# Nanobody substitutions against ribonuclease P protein

The target is the ribonuclease P protein component from Alphaproteobacteria.

Target sequence: MKSEQDESGFEELEFFLSKITKRSDYVKASRGRYIKTSSLFLQKVKRNDKKIPRYGVTASKKIGTAVERNRAKRRIRHAIKEVLPKYGKNGYDYVVLATIKTNKVSWKTVLNDLEKAFREIK

Starting nanobody, numbered sequentially along the chain: EVQLQESGGGLVQAGGSLRLSCAASGSTISGYLAGWYRQAPGKQREVVAVINIYGATNYVDSVKGRFTISRDNAKNTVYLQMNSLKPEDTAVYYCNVRLGRYGRPLEWGKGTLVTVSS

Structure prediction before any mutation:
């Protein structure tokens, strides 16, 4: 049984969480603004609407196996739940790319890098 | 150390309007995600509206177009403008903010009762 703290800690964050579902929207984000950090890349692109921010997660094939890529994506999704609701702007799509370092650094580093990326991306 | 005080509730006829206020003391709340929540008798508390540090907002579907969340950082206050009220909106309304990186909400206050009569 999951603890009530874990579920209530993410309740309003899920309210802001909307996923990018189309491959073409991932491609558009890859051509937008970007920022590199030690453990991840963040991409940002403006949509033509004012709806809530959306997110996508990708992983470099260089990370390794599907298991390793899925672990890296899971670490990033957890970090997005903490960061996107605070710093996401309406009308924007955000894609976070896991790199070979995403699994090699601490969770605190992934979280700090993502927060810095959201604060600094132009 | 942040304390929140909800106010502005009351009895109103269907179709009417109310403005709820959430005044913060002890520290500023301008840098945090803020929200309004409600709990009807016998139901679980649900999120109604949220606003982030850059002014991005979202609403539960049942209130879209009728309710507007806003914040006045100079007054350290978050508002919920509630128009076209329906009996289904009857509930105790609470505000909260997420402090810190992990976003855990503050202890819930007493809230403010909104009763919408037909």

All structures and outcomes here are computed predictions, and none has been checked by experiment.

## The loops around target residues 82 to 89

The first variant puts isoleucine in place of Leu33 in CDR1, which rests on target Phe16, and glycine in place of Tyr102 in CDR3, which rests on target Glu82. Predicted affinity increases, and the variant becomes the incumbent. Ile33 packs on target Pro85 and Lys86, while Gly102 only grazes Glu82. The new packing may help, but the gain belongs to the pair.

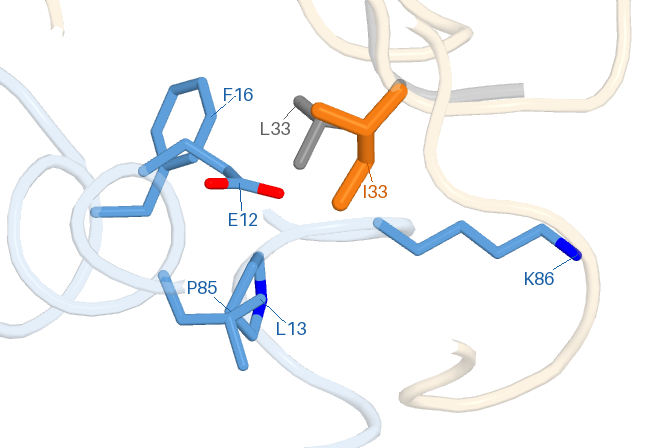
Isoleucine in place of Leu33 near target Phe16, Pro85 and Lys86, with the old side chain gray, the new one orange and target residues blue. Each close-up shows one of several predicted models, with close polar atoms joined by dashes; a bond that most other predictions lack is treated as absent in the text.

Next comes isoleucine in place of Tyr54, a CDR2 residue lying against target Tyr87 and Lys89. This variant is superior by the score and is carried forward. Ile54 keeps both partners, and hydrogen bonds appear from the backbones of binder Ile53 and Thr57 to target Lys86 and Asn90, respectively. Binder Gly31 loses its bond to Lys86, and binder Arg101 leaves target Leu111 and Asn112. A compact, beta-branched side chain may let CDR2 settle closer.

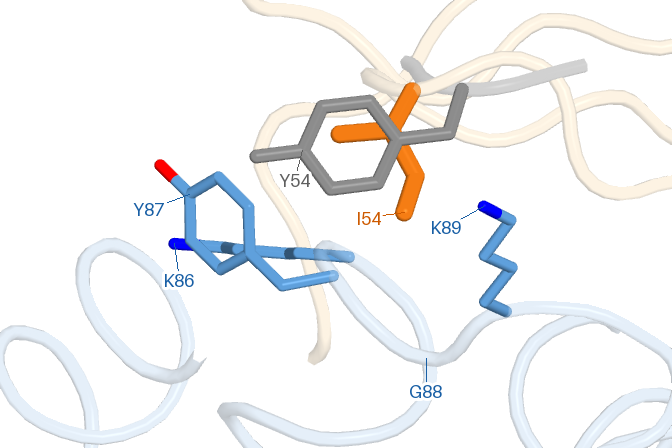
Isoleucine in place of Tyr54, beside target Tyr87 and Lys89.

Leucine in place of Ile54, at that same site, is paired with asparagine in place of Gly100, a CDR3 residue with no stable contact. The pair is inferior by the score. Leu54 still meets target Tyr87 and Lys89, and Asn100 finds no lasting partner, so the contacts do not explain the loss.

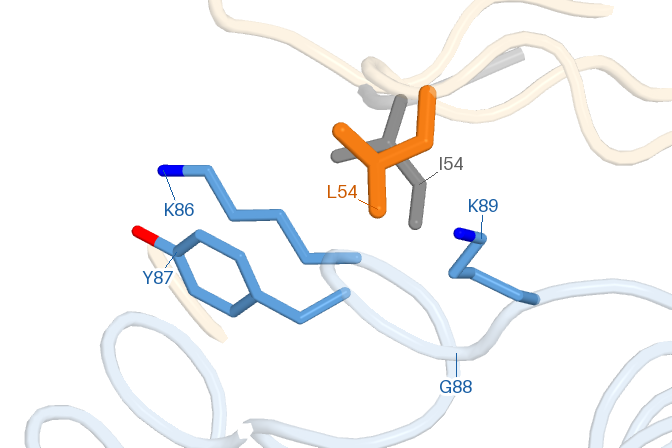
Leucine in place of Ile54, with target residues Lys86 to Lys89.

## The faces toward target Phe15, Phe16 and Glu82

One variant combines phenylalanine in place of Ile33, which contacts target Pro85 and Lys86, with aspartate in place of Asn52. This CDR2 asparagine packs on target Phe16 and Lys86 and hydrogen-bonds to the backbone of Pro85, Lys86 and Gly88. Predicted affinity decreases sharply, and no reliable binding mode emerges. Aspartate lacks the amide that can donate bonds to backbone carbonyls, and the ring may crowd position 33; either could be responsible.

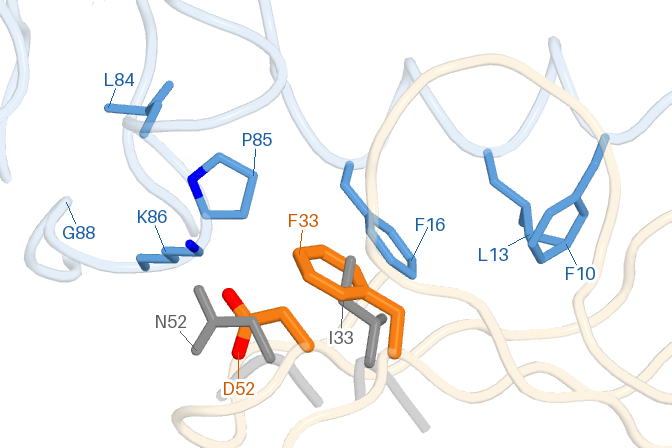
Aspartate in place of Asn52 and phenylalanine in place of Ile33, near target Phe16, Pro85, Lys86 and Gly88.

Valine in place of Asn58 comes with aspartate in place of Arg98. In CDR2, Asn58 bonds to the backbone of target Phe15 and packs on Phe15 and the target's Ile52; in CDR3, Arg98 now lies on target Phe10. The result is far inferior by the score. Val58 contacts Phe15 and Phe16 but cannot make the hydrogen bond. Asp98 touches target Phe10 and Leu13 while bringing its negative charge close to Glu12. Both are plausible costs.

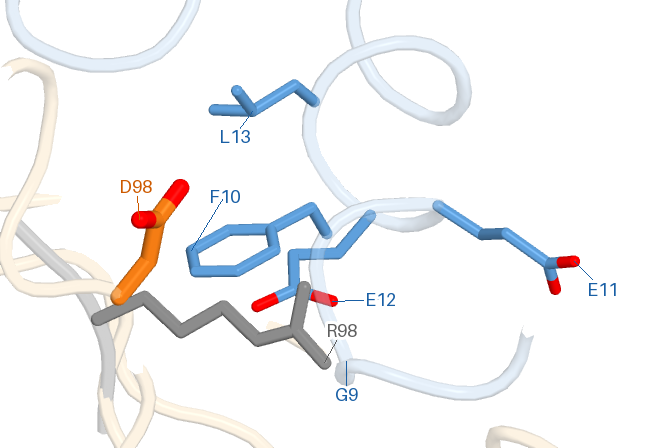
Aspartate in place of Arg98, beside target Phe10, Glu12 and Leu13.

Another variant has isoleucine in place of Asn58, the partner of target Phe15, and phenylalanine in place of Ile51, a CDR2 residue without steady target contact. Predicted affinity decreases steeply, and the modelled placement becomes uncertain. Losing the amide at 58 may matter, though a ring at 51 could also disturb the nanobody's own packing.

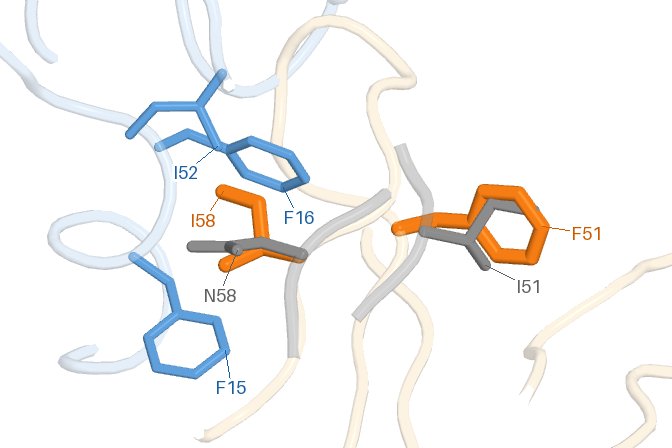
Isoleucine in place of Asn58 and phenylalanine in place of Ile51, overlaid on the earlier design's pose near target Phe15, Phe16 and Ile52.

Aspartate in place of Arg101 reverses a CDR3 charge that sits against target Glu82 and near target Lys81. By the score, this is inferior. The nanobody shifts, Arg98 gains contact with target Glu12, and Asp101 ends up near Glu82. The substitution probably trades repulsion from the lysine for repulsion from the glutamate.

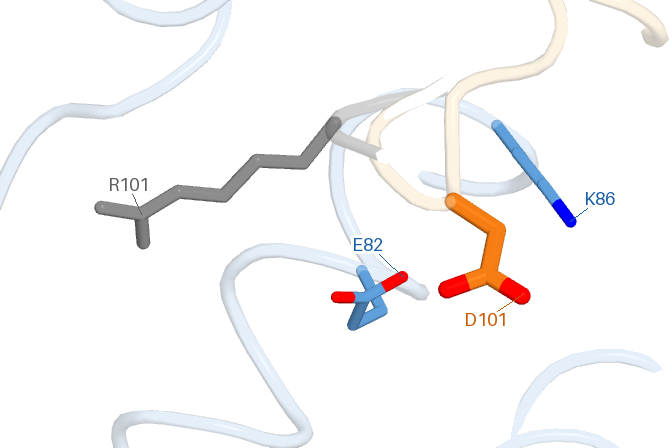
Aspartate in place of Arg101 near target Glu82 and Lys86, with the old binder overlaid on the new pose.

## Position 54 and the target's Tyr87

Leucine in place of Ile54, against target Tyr87 and Lys89, now appears alone. Predicted affinity decreases. Leu54 keeps those neighbors, but the pose moves and binder Ile53 loses its backbone bond to target Lys86. New contacts from binder Arg101 to target Leu111 and Glu115, and from binder Gly102 to Glu82, do not compensate. Since the two side chains are isomers, shape seems to matter more than hydrophobicity here.

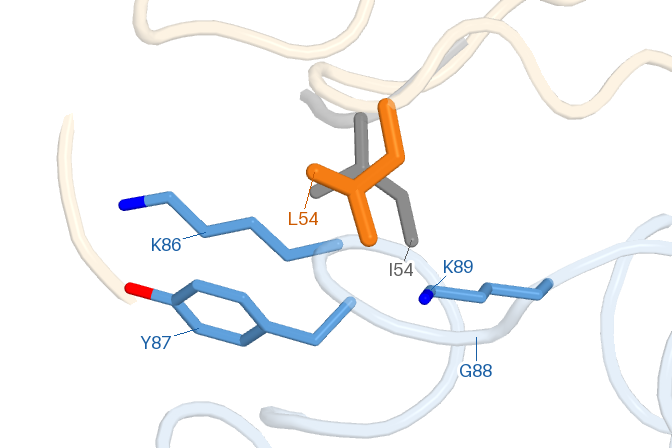
Leucine in place of Ile54 as a single substitution, near target Lys86, Tyr87 and Lys89.

Glutamine in place of Ile54, at the Tyr87 site, accompanies lysine in place of Arg98, which contacts target Phe10. The variant proves inferior by the score. Gln54 retains both partners, Lys98 touches target Phe10 and Leu13, and binder Ala56 gains contact with target Asn90. The contacts show no clear cause, although the result fits a preference for beta-branching at 54.

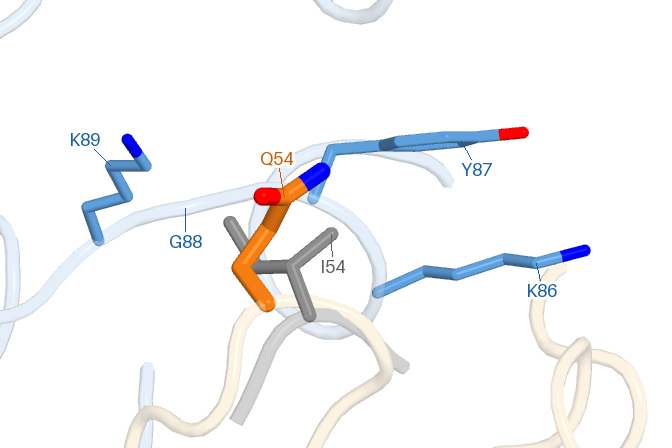
Glutamine in place of Ile54, beside target Tyr87 and Lys89.

Tyrosine in place of Ile54 restores the starting residue beside target Tyr87, while glycine in place of Arg98 removes the side chain on target Phe10. Predicted affinity decreases. Gly98 holds no steady contact, Ile53 loses its backbone bond to target Lys86, and binder Gly31 and Arg101 resume their earlier contacts. This largely undoes the rearrangement that came with Ile54, suggesting that the tyrosine contributes to the loss.

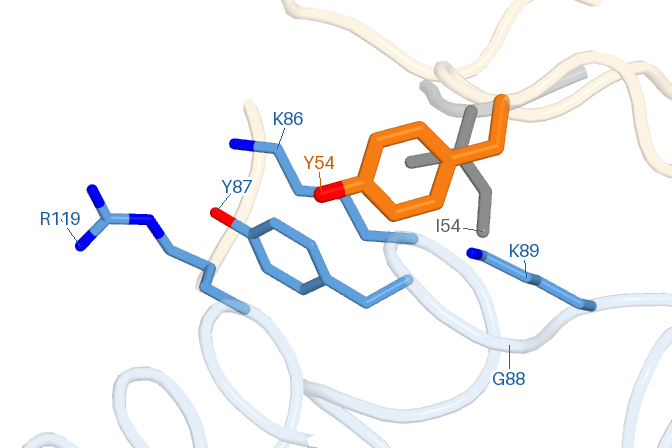
Tyrosine in place of Ile54, with target Tyr87, Lys89 and Arg119.

## CDR2 and CDR3 along the target's backbone and helices

Tyrosine in place of Asn52 and methionine in place of Asn58 alter the residues bonded to the target backbone around Lys86 and at Phe15. The combination is far inferior by the score and yields no dependable pose. Larger side chains without amides probably cannot reproduce those close bonds, though their separate effects are unknown.

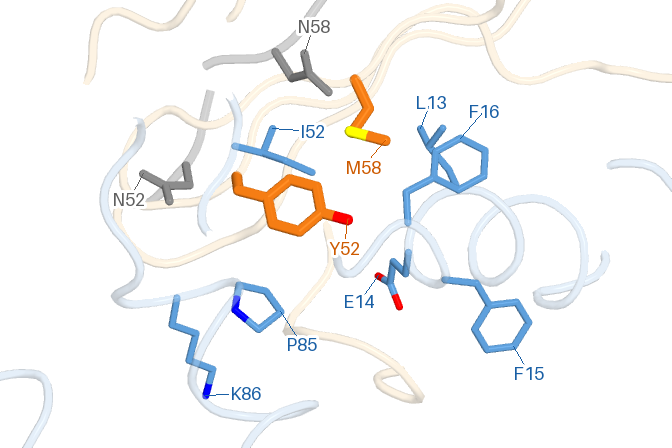
Tyrosine in place of Asn52 and methionine in place of Asn58, near target Phe15, Phe16, Pro85 and Lys86.

Lysine in place of Ile53, which packs on target Lys86 and Tyr87, is tested with serine in place of Arg104, a CDR3 residue just brushing target Asp6. Predicted affinity decreases. Lys53 keeps the packing and backbone bond and adds a hydrogen bond to Tyr87, while Ser104 has no stable partner. However, the pose shifts, binder Asn52 loses its bond to Lys86, and binder Arg101 leaves target Glu82. These losses may outweigh the added bond.

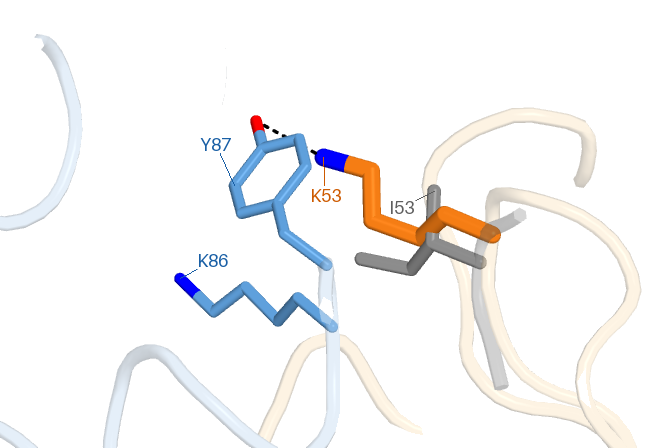
Lysine in place of Ile53, beside target Lys86 and Tyr87.

Within CDR3, leucine in place of Arg98 and phenylalanine in place of Arg101 replace the side chains on target Phe10 and Glu82. This design is inferior by the score. Leu98 packs on target Glu12 and Leu13, and Phe101 stays on Glu82. Losing positive charge beside the glutamates might be the cost, but neither substitution is isolated.

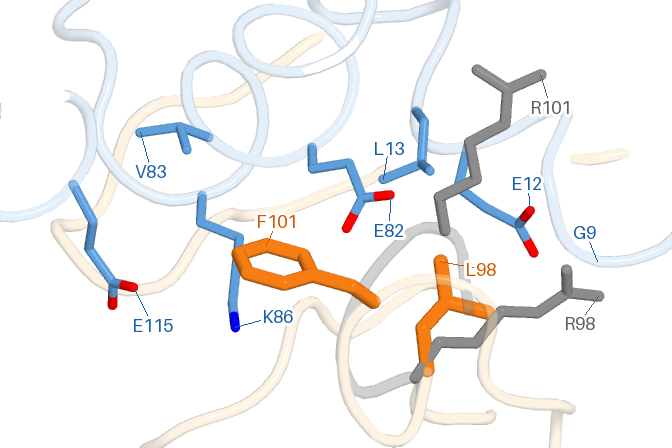
Leucine in place of Arg98 and phenylalanine in place of Arg101 near target Glu12, Leu13 and Glu82, with the old binder overlaid on the new pose.

Serine in place of Ala56 adds a hydroxyl where CDR2 lightly touches target Phe16, Gly88, Lys89 and Asn90. Predicted affinity increases, making this the new incumbent. Ser56 hydrogen-bonds to the backbone of Gly88 and Asn90 and packs on Asn90. It likely satisfies exposed backbone groups with little added bulk.

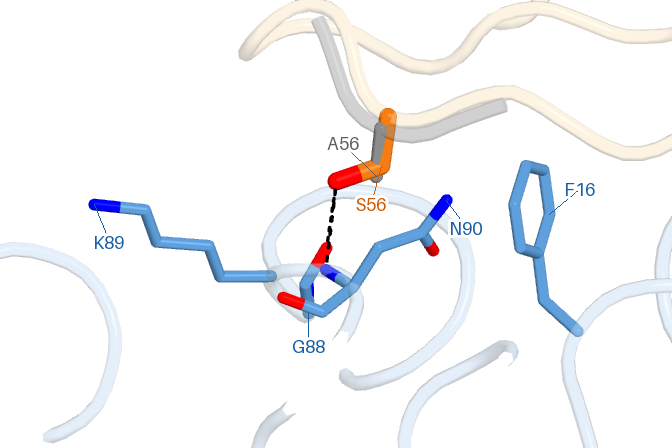
Serine in place of Ala56, near target Gly88, Lys89 and Asn90.

Leucine in place of Arg98, which now rests on target Leu13, returns with alanine in place of Leu99, a CDR3 residue lacking steady contact. The pair is superior by the score and is kept. Leu98 packs on target Glu12, and Ala99 has no stable partner, which explains little. Arginine is evidently dispensable at 98, so the earlier loss with Leu98 may have come from Phe101.

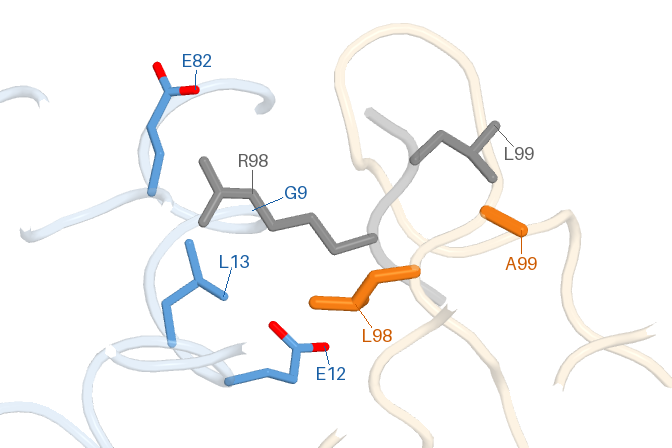
Leucine in place of Arg98 and alanine in place of Leu99, near target Glu12 and Leu13.

Methionine in place of Ala34, a CDR1 residue with no steady target contact, joins valine in place of Ile53, on target Lys86 and Tyr87. Predicted affinity increases, and this variant takes over as incumbent. Val53 preserves the packing and backbone bond, while Met34 stays out of steady contact. The pose shifts: binder Ile33 gains target Phe16, framework Val60 gains Phe15, and the Ala99 backbone bonds to Glu12, while framework Val47 leaves Glu11. This reseating may explain the gain, whichever substitution drives it.

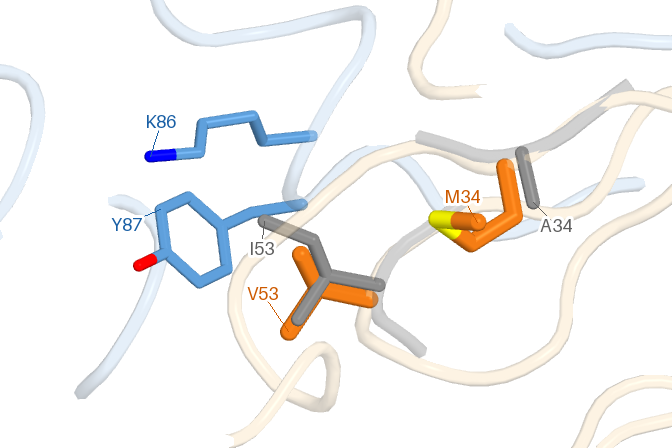
Valine in place of Ile53 and methionine in place of Ala34, with target Lys86 and Tyr87.

Tyrosine in place of Val50 enlarges a CDR2 side chain resting on target Phe15 and Phe16. It is inferior by the score. Tyr50 keeps both contacts and hydrogen-bonds to target Glu12, but binder Ala99 loses its bond to Glu12, binder Arg104 loses its salt bridge there, and Ile33 leaves Phe16. The ring appears to displace existing interactions.

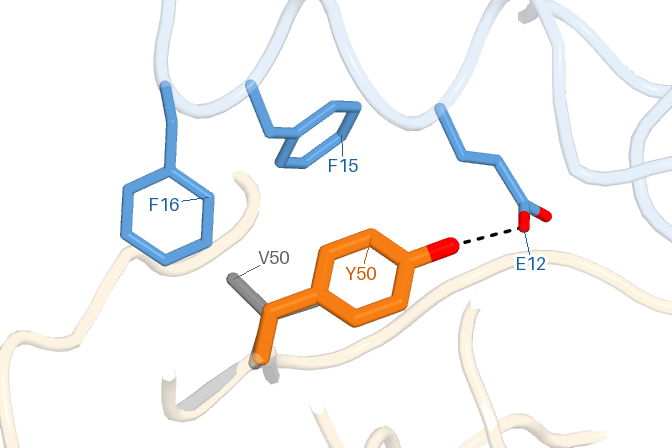
Tyrosine in place of Val50, near target Glu12, Phe15 and Phe16.

## What the target asks of a binder

The best design carries Ile33, Met34, Val53, Ile54, Ser56, Leu98, Ala99 and Gly102. It is far superior to the start by the score, with a confidently predicted interface.

Its sequence: EVQLQESGGGLVQAGGSLRLSCAASGSTISGYIMGWYRQAPGKQREVVAVINVIGSTNYVDSVKGRFTISRDNAKNTVYLQMNSLKPEDTAVYYCNVLAGRGGRPLEWGKGTLVTVSS

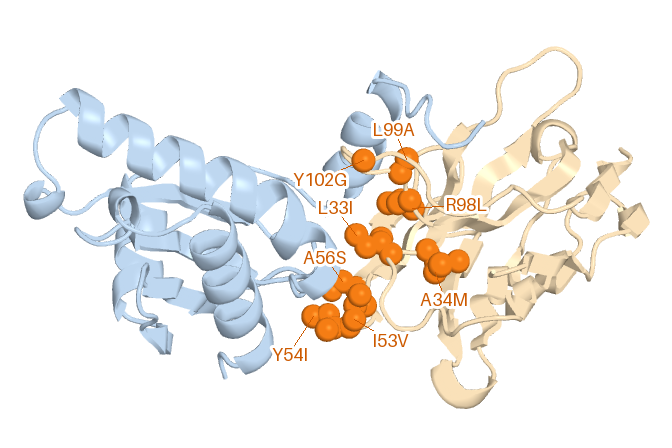
The whole final complex, with the target pale blue, the binder pale orange and side chains that differ from the start as orange spheres.

The predictions favor small polar side chains against the target's backbone: binder Asn52 and Ser56 along target residues 85 to 90, and Asn58 at Phe15. Every variant replacing either asparagine fares far worse, although each also carries another substitution.

Compact hydrophobic side chains supply the packing. Binder Ile33, Val47, Val50 and Val60 cover target Phe15 and Phe16, while Val53 and Ile54 lie along Lys86 to Lys89. Target Glu12 receives polar contacts from binder Tyr37, Arg104 and the Ala99 backbone, with Leu98 packed alongside.

The predictions disfavor tyrosine at binder positions 50 and 54, leucine at 54, and aspartate at 101 beside target Glu82, with weaker evidence against aspartate at 98 beside Glu12. They favor added hydrogen bonds that leave the existing network intact.